Client: The target is a fatty acid-binding protein-like protein from Paramacrobiotus metropolitanus.

Target sequence: MAKIAGKYEYQNDDGNFEQYLRATGLSEEHIEIGKQLRPTLEFSKSGDEYTMKITSEVINKDVKFKLNEEVNEKTPSGKNIKATYTLNGDRLVQKQTLESGFTATIDHEFRDDGLTLTYTWNGGKAVRHYKRV

Starting minibinder: MAAVIELVLKQFFDMDGAEPVLEEVKDILKENPDISEEDLMKIAVDLLTKEIRRKRKEKEEKKKKKKQ

Consultant: Every structure and effect discussed here is computed, not measured.

Client: In the first round, does F12->L + M15->Y + E23->S + K63->S weaken or strengthen binding?

Consultant: Neither; predicted binding is steady, so the parent sequence stays. In helix 1, F12 rests against target H30 and I33, whereas leucine only grazes the surface. Positions 15 and 23 make no lasting contact either way. S63 gives up a salt bridge to target E9, which seems dispensable.

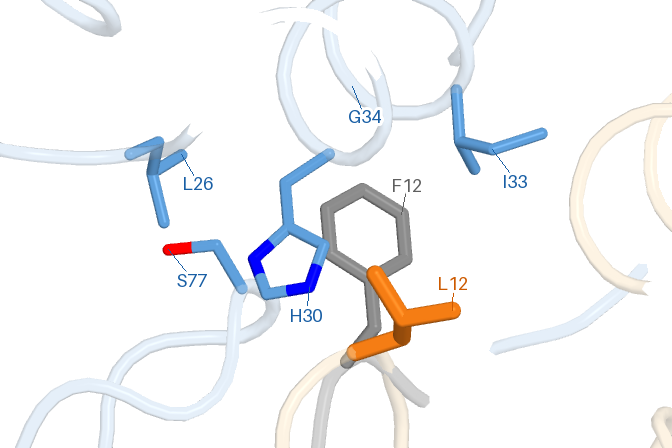
F12->L near target H30, I33 and S77, with the old side chain gray, the new one orange and target residues blue. Only one of the repeated predictions is pictured each time, with dashes for its possible hydrogen bonds; the discussion ignores those that don't recur across predictions.

Client: Should L48->I be avoided?

Consultant: Not necessarily; it's neutral in the prediction and isn't kept. Both side chains reach from helix 3 to target I33, so either hydrophobic shape seems to serve.

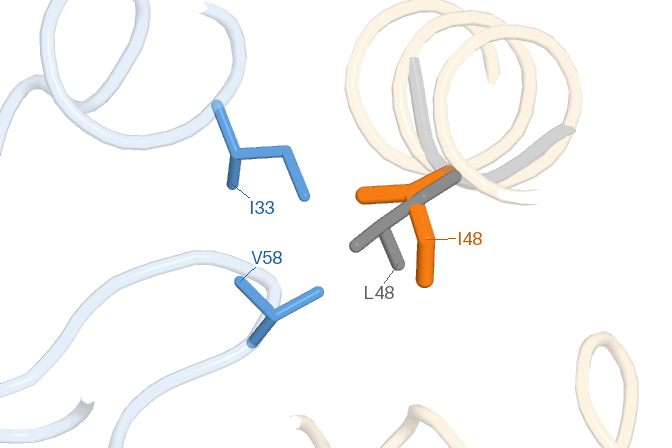
L48->I beside target I33 and V58.

Client: Is F13->H + E31->A + I52->V + K55->I a stronger binder, a weaker one, or no change?

Consultant: No predicted change, so the parent stays. H13 loses phenylalanine's contacts with target I33 and V58, and I55 loses lysine's hydrogen bond to the target's E57 backbone. V52 still meets target E57 and V58 and adds L37, perhaps compensating. Position 31 is off the interface.

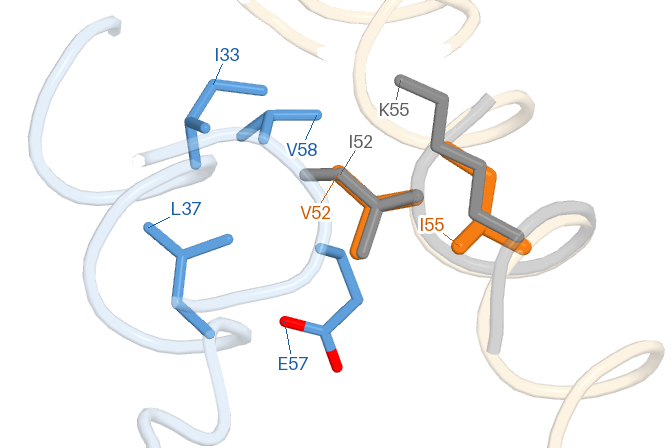
I52->V + K55->I among target L37, E57 and V58.

Client: Would you expect D14->E + I52->E + R56->K + K63->V to help the binder engage?

Consultant: No, it should hinder engagement severely, and we discard it. No reliable complex emerges. E52 would put a negative charge against the target's acidic E57 and nonpolar V58. K56 may not reproduce arginine's salt bridge to target E57 and hydrogen bond to the Q36 backbone. No single replacement can be blamed.

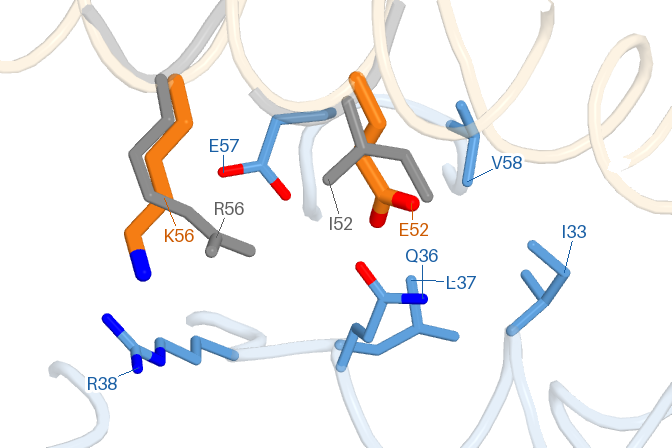
R56->K + I52->E, overlaid on the parent's pose, near target Q36, E57 and V58.

Client: Does I52->H + K55->Y + R56->W + K63->L weaken or strengthen binding?

Consultant: It weakens predicted binding greatly and is dropped. The binder's placement is uncertain, but three helix 3 residues that met target E57 become rings, and two positive charges there vanish. Crowding and lost attraction are both plausible.

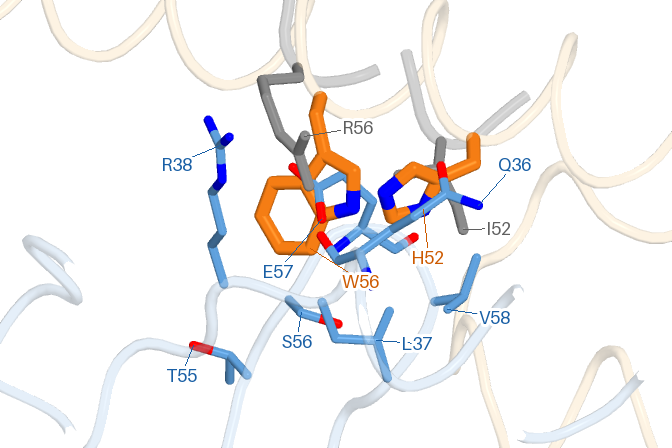
R56->W + I52->H, overlaid on the parent's pose, near target R38, E57 and V58.

Client: Should Q11->T + T49->V + K59->R + K63->S be avoided?

Consultant: No, it boosts predicted binding and becomes the parent sequence. T11 settles against target H30, and R59 forms a salt bridge with target E57. V49 touches target Q36 without threonine's hydrogen bond, but binder R53 now supplies one. S63 again loses the bridge to target E9. The credit belongs to the set.

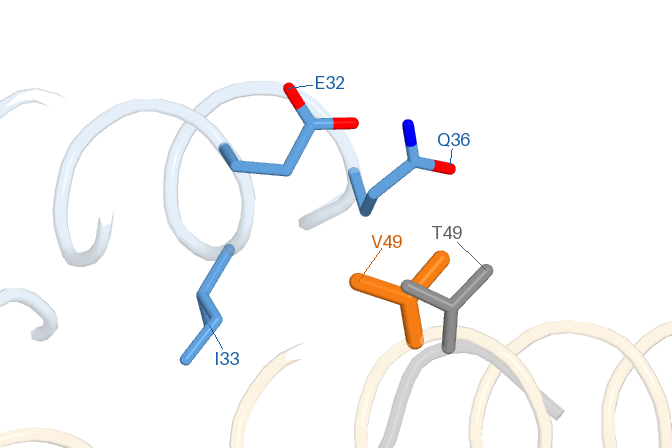
T49->V beside target E32, I33 and Q36.

Client: Sort M15->Y + K55->R: stronger, weaker or no change?

Consultant: A stronger binder, by prediction, and our new parent. In the loop after helix 1, M15 touches only target V58. Tyrosine spans target H30, I33, V58 and I59, and its hydroxyl suits the new hydrogen bond to H30. R55 keeps lysine's contacts with target E57. That points to Y15, though it isn't isolated, and in the first round's context it made no lasting contact.

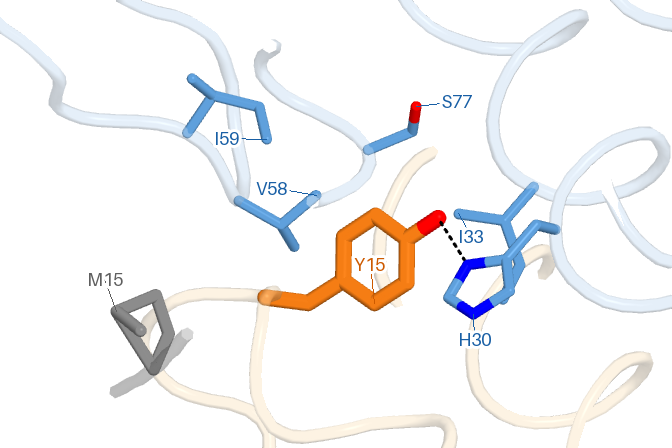
M15->Y, with the old binder overlaid on the new pose, among target H30, I33, V58 and I59.

Client: Would you expect F12->I + D16->P + M41->R + L48->K to help?

Consultant: No, it should hinder engagement badly, so the parent stays. No convincing arrangement is found. Binder D16 makes a backbone-to-backbone hydrogen bond with target V58, which proline, rigid and lacking an amide hydrogen, could disrupt. K48 would also bring a charge against target I33. Either might contribute.

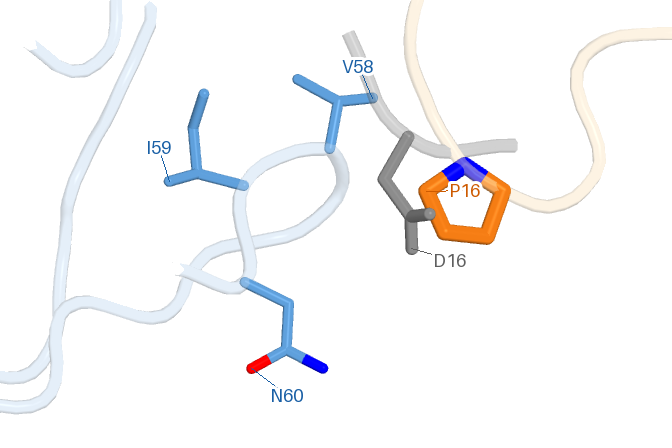
D16->P, overlaid on the parent's pose, near target V58, I59 and N60.

Client: Does D27->R weaken or strengthen binding?

Consultant: It weakens predicted binding and isn't kept. Neither residue at this helix 2 position contacts the target. Yet binder D14 loses its salt bridge to target K74 and its contact with G78, and Y15 no longer rests on target H30, suggesting an indirect effect.

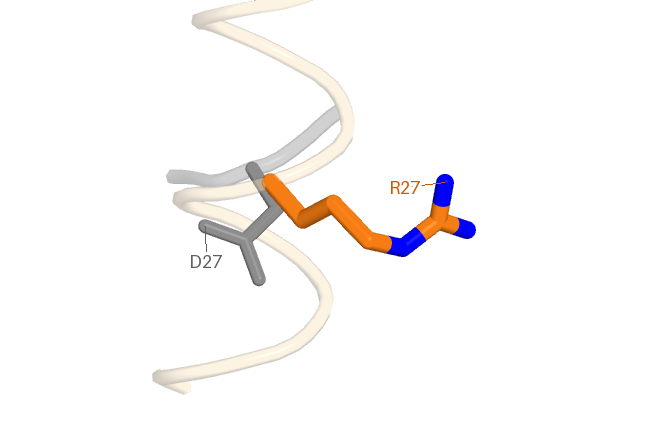
D27->R, with no target residue close enough to draw.

Client: Should F13->L + Y15->W + V49->L + I52->Q be avoided?

Consultant: Yes, predicted binding drops sharply, and we leave it behind. There is no dependable pose to inspect. W15 removes the tyrosine hydroxyl, L49 adds bulk beside target Q36, and Q52 puts a polar group against target V58. Their separate costs are unknown.

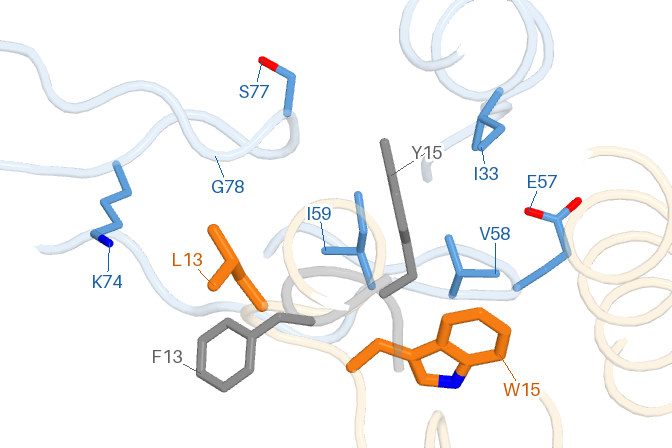
Y15->W + F13->L near target I33, V58, I59 and K74.

Client: Where does V4->K fall: stronger, weaker or no change?

Consultant: A much stronger binder in the prediction, and the new parent. The contacts don't explain it: neither residue at this helix 1 position engages the target, and binder D14 merely loses contact with target G78. Lysine might suit a water-exposed spot better, but that is conjecture.

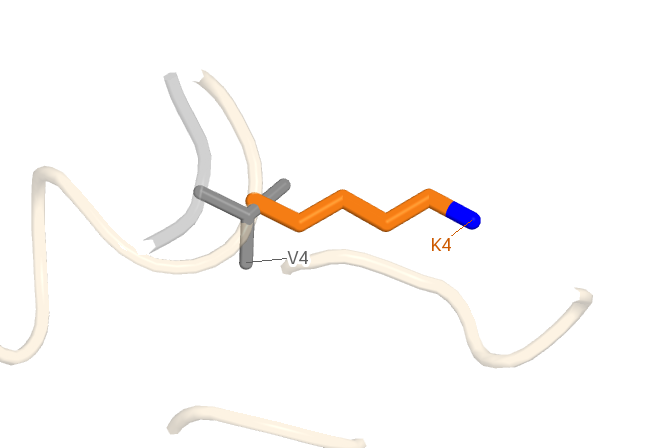
V4->K, with no target residue near enough to show.

Client: Would you expect D16->E + P20->E to help?

Consultant: No, it should hinder engagement, so the parent stands. E16 retains the backbone bond and packing with target V58, and position 20 stays off the interface. Binder T11 and I52 gain contacts, while R53 loses its hydrogen bond to target Q36, a possible cost.

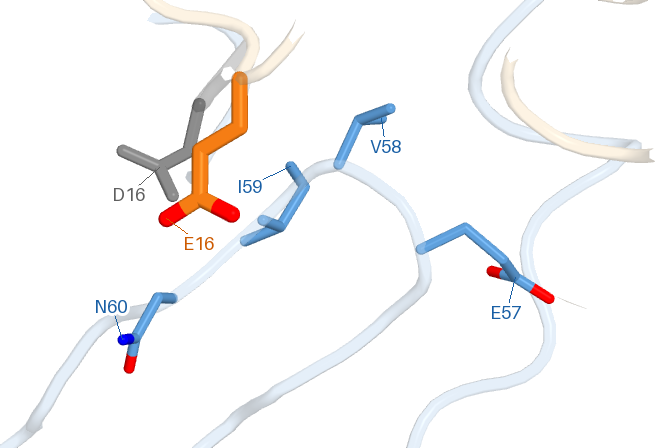
D16->E near target E57, V58 and N60.

Client: Does D16->E + E51->L weaken or strengthen binding?

Consultant: It weakens modelled binding greatly and is rejected. E16 keeps the backbone bond but leans on target N60 instead of V58. Position 51, in helix 3, makes no lasting contact before or after, so the size of the loss is unexplained.

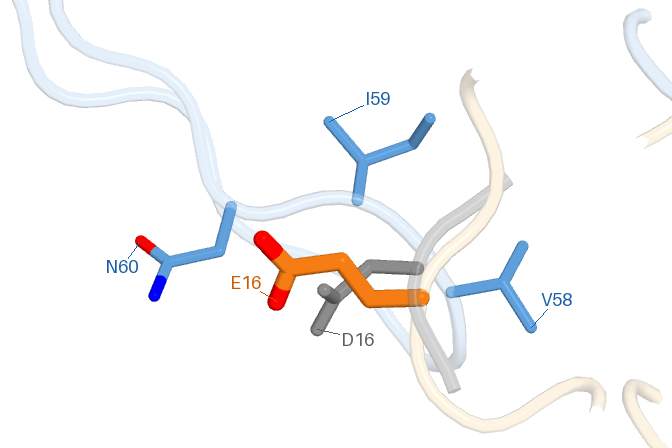
D16->E beside target V58, I59 and N60.

Client: Should D16->E alone be avoided?

Consultant: Yes, predicted binding drops, and D16 stays. The backbone bond to target V58 survives, while the packing there goes. That packing persisted with P20->E, however, so it can't explain every loss. The shorter aspartate may simply suit this loop's shape better.

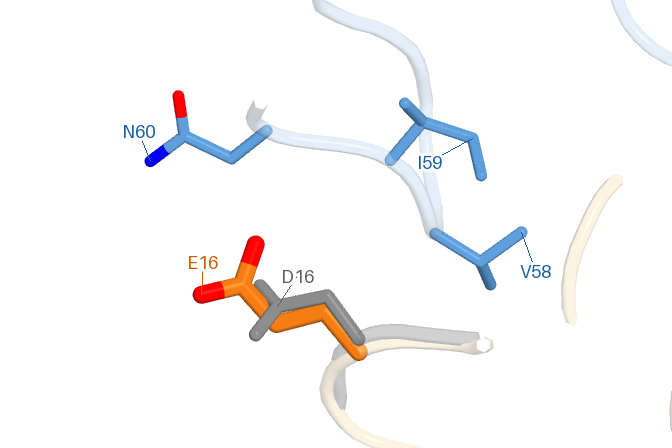
D16->E with target V58, I59 and N60.

Client: Sort R56->A: stronger, weaker or no change?

Consultant: A far weaker binder, as predicted, so R56 stays. Alanine still touches target E57 but loses the salt bridge, the hydrogen bond to the target's Q36 backbone and the contact with R38. Those interactions apparently outweigh any repulsion between the two arginines, and small gains elsewhere don't make up for them.

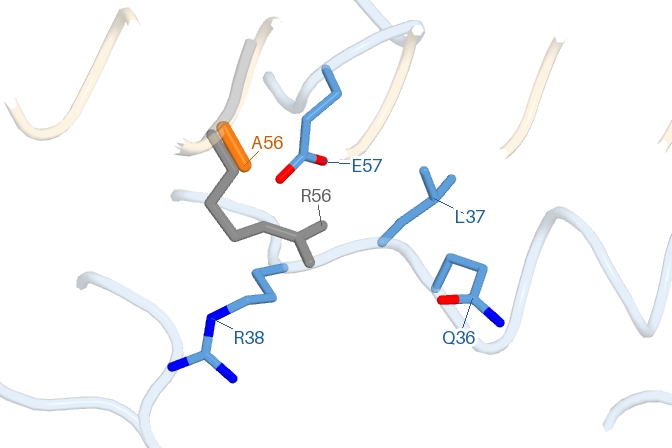
R56->A among target Q36, R38 and E57.

Client: Would you expect V45->F to help?

Consultant: No, it should hinder engagement greatly, and we keep valine. From helix 3, V45 fits against target E29 and I33. Phenylalanine also reaches target H30, but binder M41 loses contact with E29. Despite added contacts, the ring probably takes up too much room between the helices.

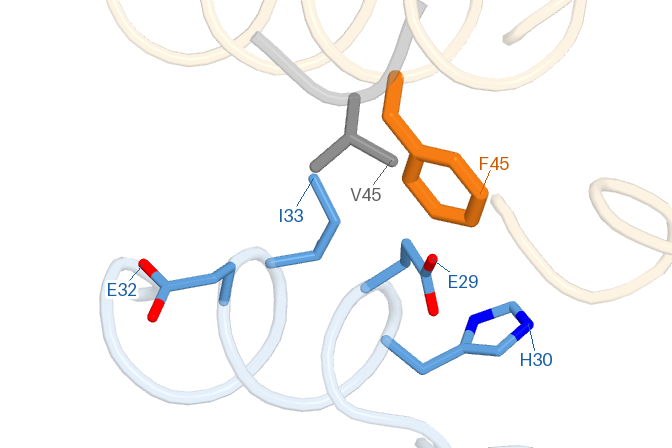
V45->F against target E29, H30 and I33.

Client: Does D14->N + Y15->M + V45->I + R59->Q weaken or strengthen binding?

Consultant: It weakens predicted binding greatly and is set aside. The binder shifts. Both hydrogen bonds from positions 14 and 15 to target H30 disappear, along with Y15's broad packing and R59's salt bridge to target E57. Binder D16 lets go of target V58, while I45 keeps valine's contacts. The loop's grip seems important, though no replacement is isolated.

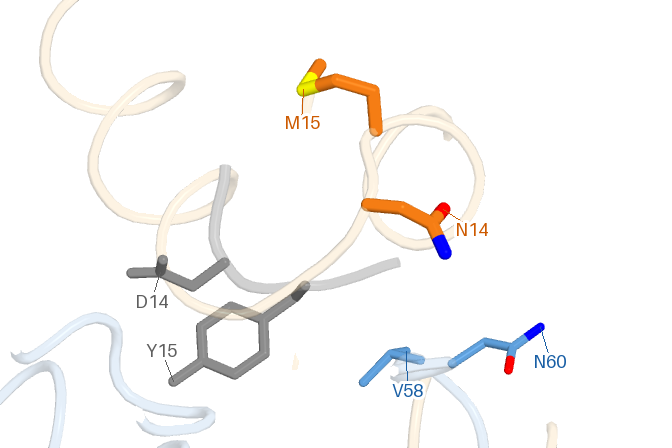
D14->N + Y15->M, with the old binder overlaid on the new pose, near target V58 and N60.

Client: Should M41->Y + V49->A + R53->Q + R56->S be avoided?

Consultant: Yes, predicted binding falls steeply, and the parent stays. No trustworthy complex forms. Both arginines that hydrogen-bond to target Q36 are gone, and A49 offers less surface to target I33 and Q36. Given R56->A, losing R56 could account for much of this.

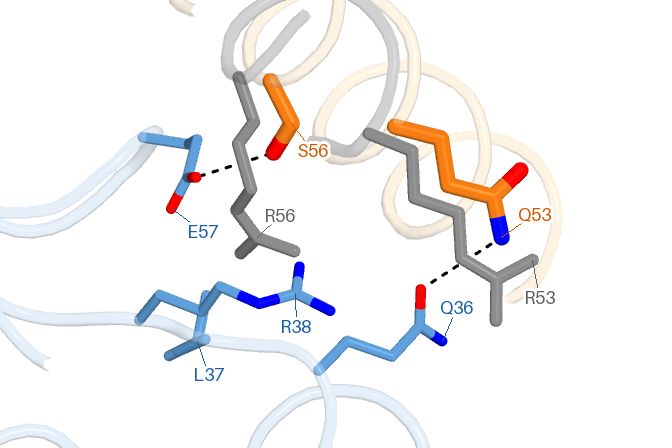
R56->S + R53->Q near target Q36, R38 and E57.

Client: Which design is best overall?

Consultant: The one carrying V4->K + Q11->T + M15->Y + T49->V + K55->R + K59->R + K63->S. It is predicted to bind far better than the start, with a confidently modelled interface.

Final sequence: MAAKIELVLKTFFDYDGAEPVLEEVKDILKENPDISEEDLMKIAVDLLVKEIRRRRKEREEKSKKKKQ

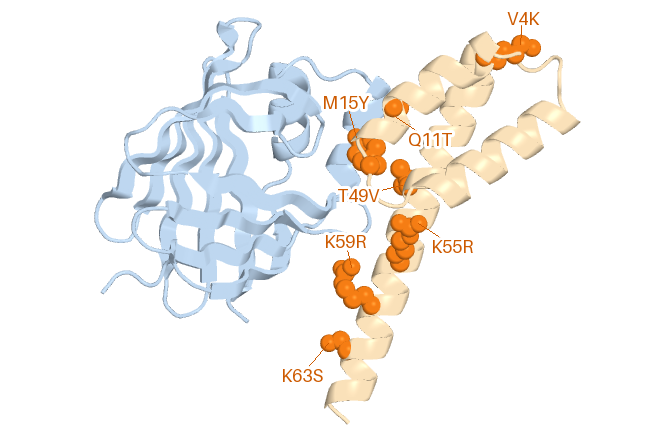
The final complex, with the target pale blue, the binder pale orange and side chains that differ from the start as orange spheres.

Client: What does this target want from a binder?

Consultant: The predictions favor modestly sized hydrophobic residues at binder positions 41, 45, 48, 49 and 52, covering target E29, I33, Q36 and V58. Beside them, they favor arginines: R53 for target Q36, and R55, R56 and R59 around target E57, with R56 the best supported. Around the loop, they favor D14 and Y15 bonding to target H30, and D16 pairing with the target's V58 backbone. Away from the interface, K4 is favored for unclear reasons.

They argue against phenylalanine at 45, glutamate at 16, arginine at 27 and trimming R56. Polar residues at 52, lysine at 48 and proline at 16 also look risky, though they appear only in combinations.